# Mutating a nanobody against a Deinococcus protein

The target is a glyoxalase/bleomycin resistance protein/dioxygenase superfamily protein from Deinococcus.

Target sequence: MNPPSELRLVLAASDFDAAVRLFRDGLGLHVVEGWNDPNGRGLVLDVGRATLELLDTPQARRIDAVESPGIASGPVRVALNVDDVEGVAARLAAHGATPLAPPVDTPWGHHNQRLVTPDDLHVTLFHPEVVLP

Starting nanobody, numbered sequentially along the chain: QLQLVESGGGLVQPGGSLRLSCEASGFILRFFDVGWYRQAPGKQRELVAFITTTGSTKYADSVKGRFTISRDNAKNTVYLQMNSLRPEDTAIYYCAKRSLSPSPVTPEELYYWGKGTPVTVSS

A model of the two together, with the target as the first chain:
């Protein structure tokens, strides 16, 4: 069993521009990628040993709708890039996490599953799928 | 802003070799899986080779054993080494990465594409 290859901290920011000024500008972070789509904005920042993903509220709710229909995350979520989403989810469930929905192949080309911890922290397990356009 | 720039294409005789490069700017390539695709005139774009962030690779059957995809994260670049080239390898070659945006409307919008580099294999 391999450990996660990426830890991503996900923040749903009520004031996206203020969050960008605070983290990107305040810490001088390099941008991994940003987007400003009709359905919302996001920005992924390189924080060294992890990544920080900033989302505006519309985008955060859209991702919730895909990964945990009918259930919204709080402002902070943890995403973990793992080789075996189902296997890791089963192990987390055996240790007290609760799957919120079955695994899903997301519109953005990942295989994901959302769980919640006993402390009400949402966890997304994700695995980027092989690109077959 | 965001750019993928392919280079290294050209005219080559059958049995020859080319090395294609895909250099990224405006984003950090090491966080992305990257694919090489090709499109011959009148045909659909097809996957040629794919490399994950952890270095795992996948190849189209038609190129296995002849092409090698690799990455150099320090140079923000992905390569395609093409050996034993055949006339049927003639195409425009594109590199692509997935967008991190969760808002794509079509499968084509899942990817950010370079402009391509032409490869011609002929006697």
């Amino acid at each position: 069993m391999n450990p996660p290859s990426e830890l991503r901290l996900v923040l749903a920011a009520s004031d996206f521009d203020a969050a960008v000024r605070l983290f990107r500008d305040g810490l001088g972070l390099h941008v991994v990628e940003g987007w400003n789509d009709p359905n919302g904005r996001g920005l992924v920042l390189d924080v060294g040993r992890a990544t920080l993903e900033l989302l505006d509220t519309p985008q955060a709710r859209r991702i919730d709708a895909v990964e945990s229909p009918g259930i919204a995350s709080g402002p902070v979520r943890v995403a973990l890039n793992v080789d075996d989403v189902e296997g890791v989810a089963a192990r987390l469930a055996a240790h007290g996490a609760t799957p919120l929905a079955p695994p899903v192949d997301t519109p953005w080309g990942h295989h994901n599953q959302r769980l919640v911890t006993p402390d009400d922290l949402h966890v997304t397990l994700f695995h980027p799928e092989v690109v077959l356009p | 802003q965001l750019q993928l720039v392919e280079s290294g294409g050209g005219l080559v005789q059958p049995g020859g070799s080319l090395r294609l490069s895909c250099e990224a700017s405006g984003f950090i390539l090491r966080f992305f899986d990257v694919g090489w695709y090709r499109q011959a005139p009148g045909k659909q774009r097809e996957l040629v080779a794919f490399i994950t962030t952890t270095g795992s690779t996948k190849y189209a059957d038609s190129v296995k054993g002849r092409f090698t995809i690799s990455r150099d994260n320090a140079k923000n670049t992905v390569y395609l080494q093409m050996n034993s080239l055949r006339p049927e390898d003639t195409a425009i070659y594109y590199c692509a990465k997935r967008s991190l945006s969760p808002s794509p409307v079509t499968p084509e919008e899942l990817y950010y594409w370079g402009k391509g580099t032409p490869v011609t294999v002929s006697s």

All structures and outcomes here are computed predictions, and none has been confirmed by experiment.

## 1. F31->L

Should we worry that F31->L, in the binder's CDR1, might damage binding?

Prediction: Yes, binding is expected to weaken relative to the starting design, our reference.

Binder F31 rests against target V32, D46 and T51. Leucine is also hydrophobic, but branched instead of flat. The mutant cannot be placed reliably on the target, so we cannot tell which contacts suffer.

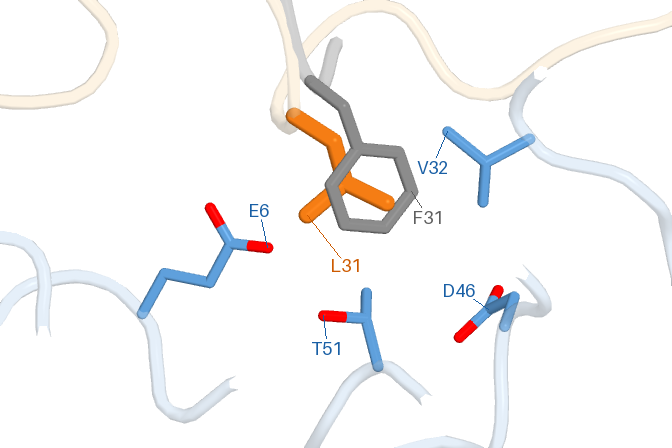
F31->L near target V32, D46 and T51, with the old side chain gray, the new one orange and target residues blue. Each close-up shows one of several predicted models, with close polar atoms joined by dashes; the description keeps to bonds found in a majority of the models.

## 2. F32->Y + L100->F

Does F32->Y + L100->F help or hurt the binder?

Prediction: It hurts.

In the reference, CDR1 residue F32 touches target V32 and E33. CDR3 residue L100 lies against target E33, W35 and V44, and its backbone hydrogen-bonds to E33. Both mutations add bulk, but with no dependable model of this complex, neither can be singled out.

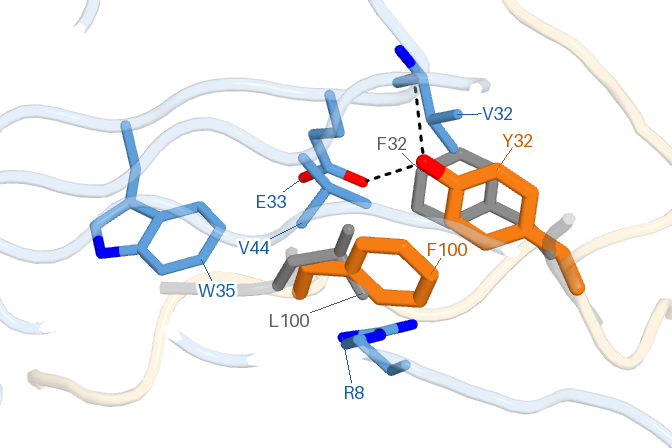
F32->Y + L100->F, with target V32, E33, W35 and V44.

## 3. L100->F

Should we expect L100->F alone to boost binding?

Prediction: No, expect a decline.

This mutation is unfavorable even with binder F32 intact. A rigid ring may fit poorly where leucine meets target E33, W35 and V44, although the mutant's placement is too uncertain to show that.

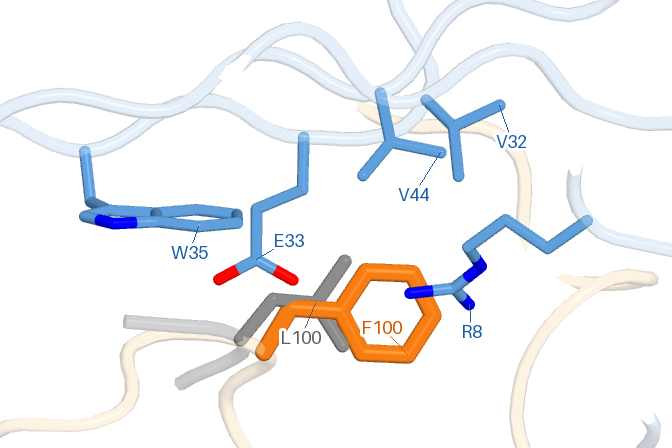
L100->F, with target E33, W35 and V44.

## 4. S103->H + P104->V

Is there reason to fear S103->H + P104->V in CDR3?

Prediction: Yes, modelled binding worsens.

Binder S103 contacts target D37, while P104 only grazes target R62 and P107. Histidine needs more room than serine, and removing proline frees the backbone. Either could disturb the loop, but no trustworthy arrangement emerges to distinguish them.

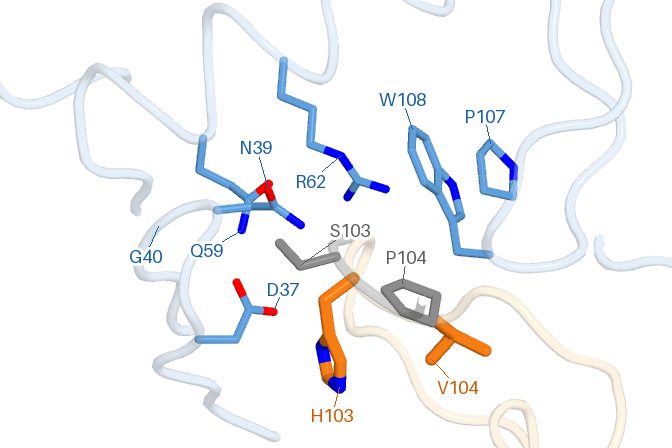
S103->H + P104->V, with target D37, R62 and P107.

## 5. R98->K + S103->R

Is R98->K + S103->R, also in CDR3, a help or a hindrance?

Prediction: A hindrance.

Binder R98 hydrogen-bonds to the backbone of target G109 and E129 and leans on V131. Lysine keeps the charge but offers fewer hydrogen-bond donors, while arginine at 103 puts a much longer side chain beside target D37. The new contacts are unresolved, and either mutation could be responsible.

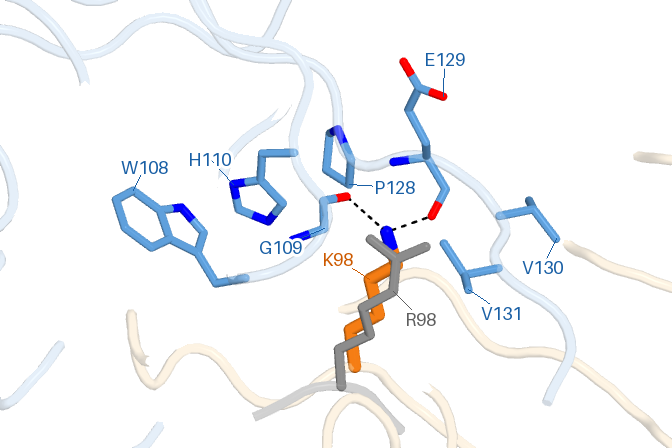
R98->K, with target G109, E129 and V131.

## 6. F31->D

Would you expect stronger binding from F31->D?

Prediction: No, expect about the same, so the reference stands.

Aspartate keeps the contact with target V32 but gives up D46 and T51. Target D46 also loses its salt bridge to binder R30 and its contact with binder I28, perhaps through repulsion between the aspartates. Binder Y37 leaves target P133 as well. These losses do not explain why aspartate is tolerated when leucine is not.

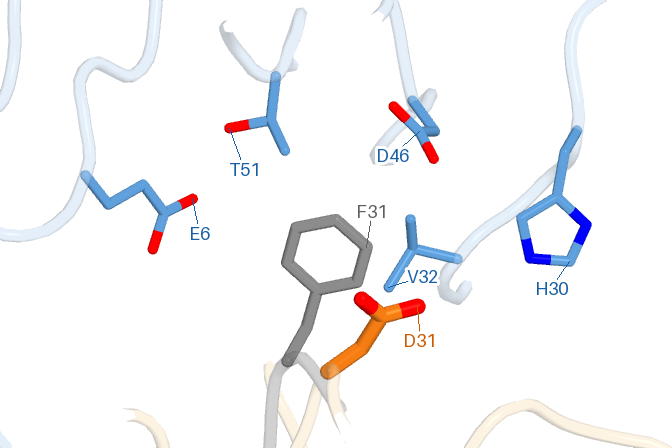
F31->D, with target V32, D46 and T51.

## 7. D33->L + S99->Y

Could D33->L + S99->Y put binding at risk?

Prediction: Yes, it is expected to weaken binding.

Binder D33, in CDR1, only brushes target P128, while S99 in CDR3 hydrogen-bonds to target E33. Tyrosine carries its hydroxyl much farther out and might lose that bond. However, the mutant has no well-defined position on the target, and the leucine may also contribute.

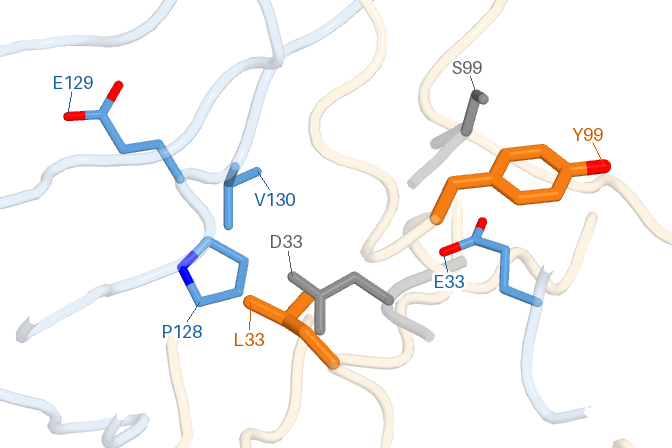
D33->L + S99->Y, with target E33 and P128.

## 8. F31->R + S103->Y

Will F31->R + S103->Y hurt binding or help it?

Prediction: It should hurt.

Arginine brings a positive charge to the CDR1 position facing target D46, and tyrosine brings a ring to the CDR3 position facing target D37. Opposite charges can pair if geometry permits, but this complex is too uncertain to reveal a pairing or assign blame.

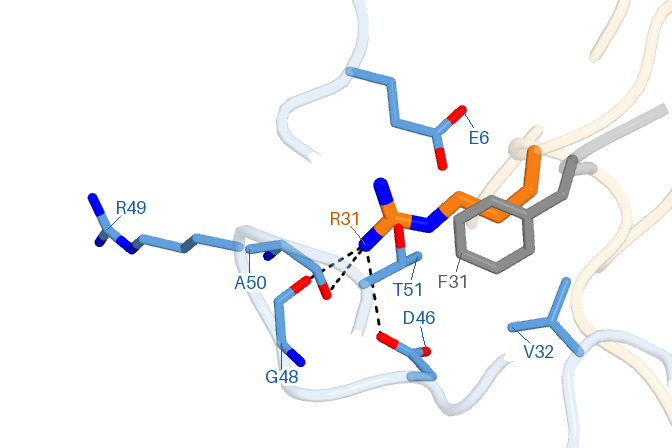
F31->R, with target V32, D46 and T51.

## 9. F31->Q

Is F31->Q likely to improve binding?

Prediction: No, a decline is expected.

A flexible, neutral amide replaces the ring lying against target V32, D46 and T51, and no reliable binding geometry results. Lost packing is a tempting explanation, but aspartate also removes the ring without a clear penalty. The cause remains open.

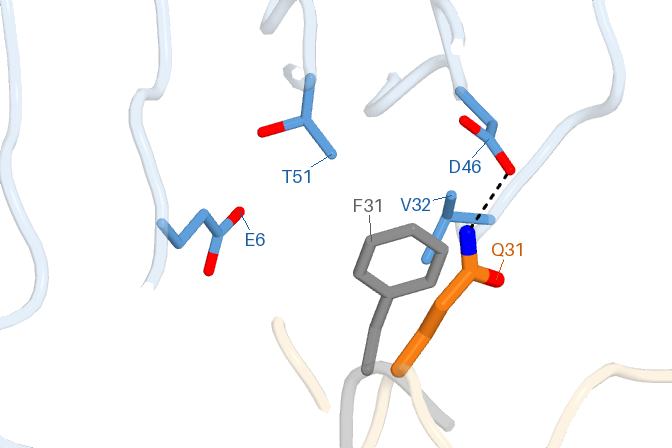
F31->Q, with target V32, D46 and T51.

## 10. S101->W + S103->N

Should S101->W + S103->N, in CDR3, make us uneasy?

Prediction: No, computed binding improves greatly, and this mutant becomes the reference.

Binder S101 touches target W35 and hydrogen-bonds to D37. Tryptophan preserves both interactions and also packs against D37. At binder position 103, serine merely touches D37, whereas asparagine hydrogen-bonds to target D37, Q59 and R62 and contacts N39. Its amide can both donate and accept hydrogen bonds, which plausibly suits this mixed polar patch.

Nearby, binder P104 settles against target P107 and W108, while binder L100 loses target W35 and binder P102 loses its backbone bond to target R62. The gain belongs to the pair, since neither mutation is tested alone.

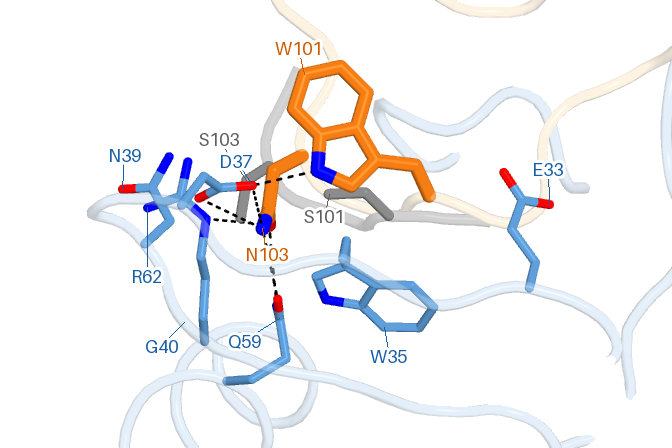
S101->W + S103->N, with target W35, D37, N39, Q59 and R62.

## 11. N103->W

Does N103->W work for or against the new reference?

Prediction: Against it, by a large margin.

Asparagine's hydrogen bonds to target D37, Q59 and R62 would be hard to reproduce with a bulky indole, and the mutant finds no convincing fit. Histidine, arginine and tyrosine here also appear in poorer mutants, though alongside other mutations. Together, these results suggest a preference for a compact polar residue.

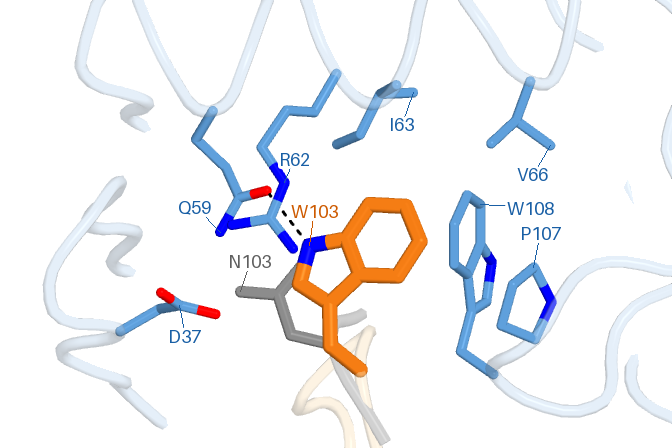
N103->W, with target D37, Q59 and R62.

## 12. P102->E

Can we expect a boost from P102->E in CDR3?

Prediction: No, expect weaker binding.

Binder P102 nestles among target W35, Q59, I63 and W108. Glutamate still touches W35, I63 and W108, and its backbone hydrogen-bonds to Q59. Its negative charge, however, sits near target E53, and binder N103 loses contact with target N39. Repulsion and the loss of proline's rigidity probably outweigh the new bond.

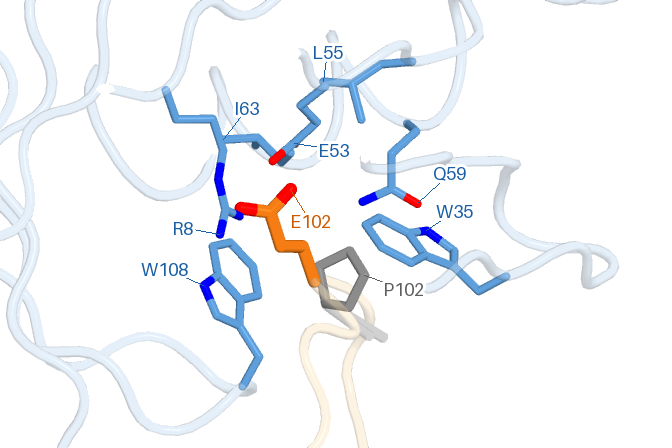
P102->E, with target W35, E53, Q59, I63 and W108.

## 13. T54->G

Need we worry about T54->G in CDR2?

Prediction: No, it should enhance binding, and it joins the reference.

Binder T54 rests on target S5, whereas glycine only skims S5 and N81. Elsewhere, binder K58 gains contact with target V130 and binder P107 with target V131, although binder N103 loses its bond to target R62. Glycine's small size and backbone freedom may let the nanobody sit more favorably overall.

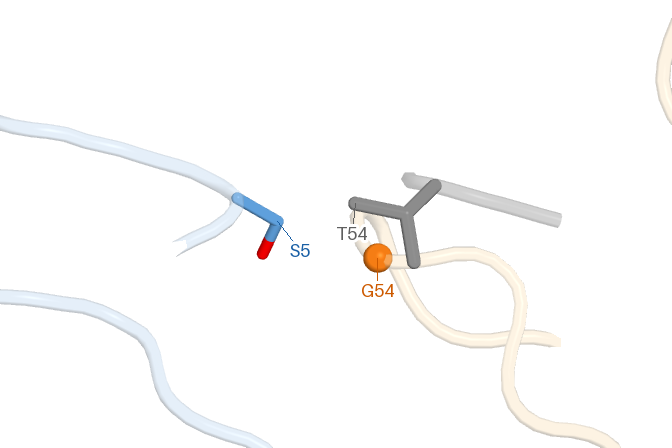
T54->G, with target S5.

## 14. P102->E with G54

With binder G54 in place, does P102->E help or hurt?

Prediction: It hurts here too.

Glutamate retains proline's contacts with target W35 and W108, adding I63 and a backbone bond to Q59, but again approaches target E53. Binder N103, P104 and E108 lose contact with target N39, W108 and P133, respectively, while binder P107 gains target P133. The recurring proximity of like charges supports repulsion as a cause.

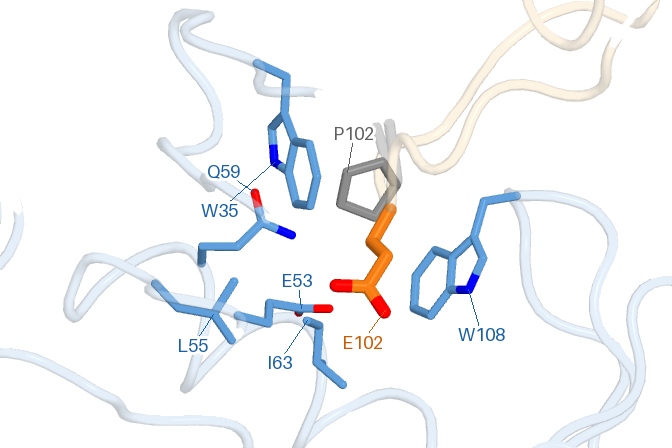
P102->E, with target W35, E53, Q59 and W108.

## 15. E108->D

Should E108->D, in CDR3, strengthen binding?

Prediction: No, expect little change, so the reference keeps E108.

Aspartate is shorter but preserves both the charge and the contact with target P133. Binder N103 regains its hydrogen bond to target R62 with no clear benefit, a reminder that an added bond need not improve a design.

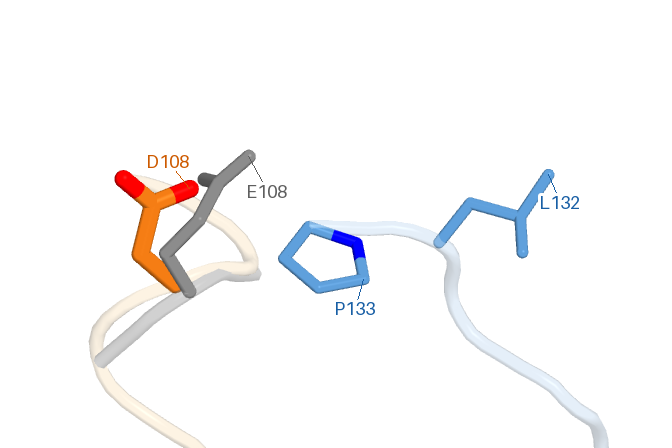
E108->D, with target L132 and P133.

## 16. V34->M

Might V34->M, in CDR1, spoil binding?

Prediction: No, modelled binding improves, and the mutation is kept.

Neither valine nor methionine makes lasting contact with the target, so the effect appears indirect. Binder framework residue Y37 trades target P133 for packing and a backbone hydrogen bond at L132, and binder F50 gains target E129. Meanwhile, binder L47 loses target L132 and binder E108 loses target P133. The longer methionine may adjust the nanobody's internal packing and so reshape this face.

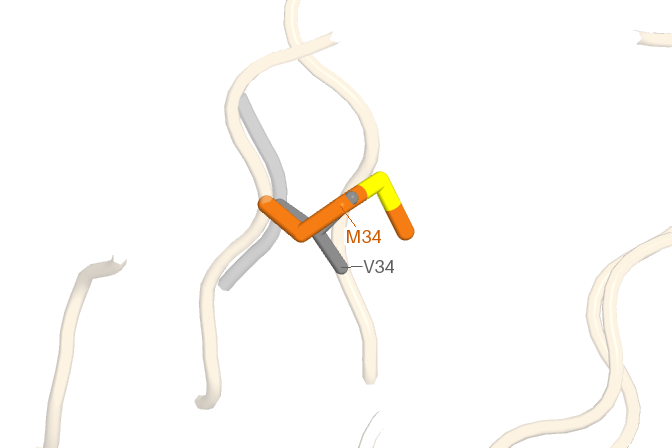
V34->M, with no target residue close enough to be drawn.

## What the predictions favor

The best design carries V34->M + T54->G + S101->W + S103->N. It is predicted to bind far better than the start, and its interface is modelled with confidence.

Final sequence: QLQLVESGGGLVQPGGSLRLSCEASGFILRFFDMGWYRQAPGKQRELVAFITTGGSTKYADSVKGRFTISRDNAKNTVYLQMNSLRPEDTAIYYCAKRSLWPNPVTPEELYYWGKGTPVTVSS

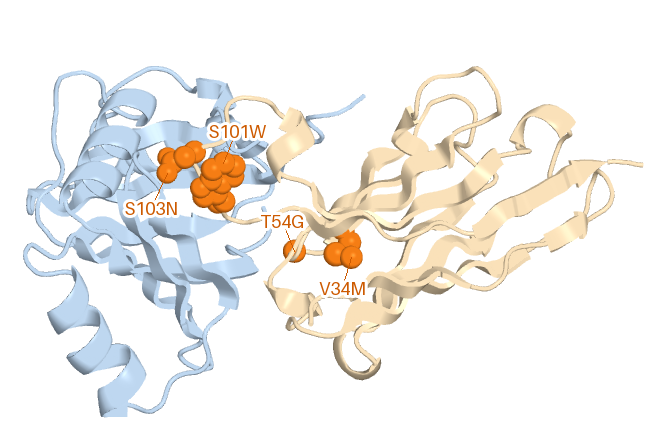
The final complex, with the target pale blue, the binder pale orange and side chains that differ from the start as orange spheres.

The predictions favor a CDR3 that combines polar bonds with close packing. Binder K97 supplies a positive charge and S99 a small hydroxyl for target E33, while R98 bonds to the backbone of target E129. Leucine is preferred to phenylalanine at 100. The largest gain pairs aromatic W101, against target W35 and D37, with compact, polar N103, bonded to target D37 and Q59. Binder prolines 102 and 104 both meet target W108.

In CDR1, R30 forms a salt bridge with target D46, and F31 and F32 cover target V32, although aspartate is tolerated at 31. Binder aromatics Y37, F50, Y111 and W113 line the target's stretch from E129 to L132. Glycine at binder position 54 and methionine at 34 seem to improve the fit there indirectly.

The predictions argue against bulky residues at binder position 103, glutamate at 102 near target E53, and leucine or glutamine at 31.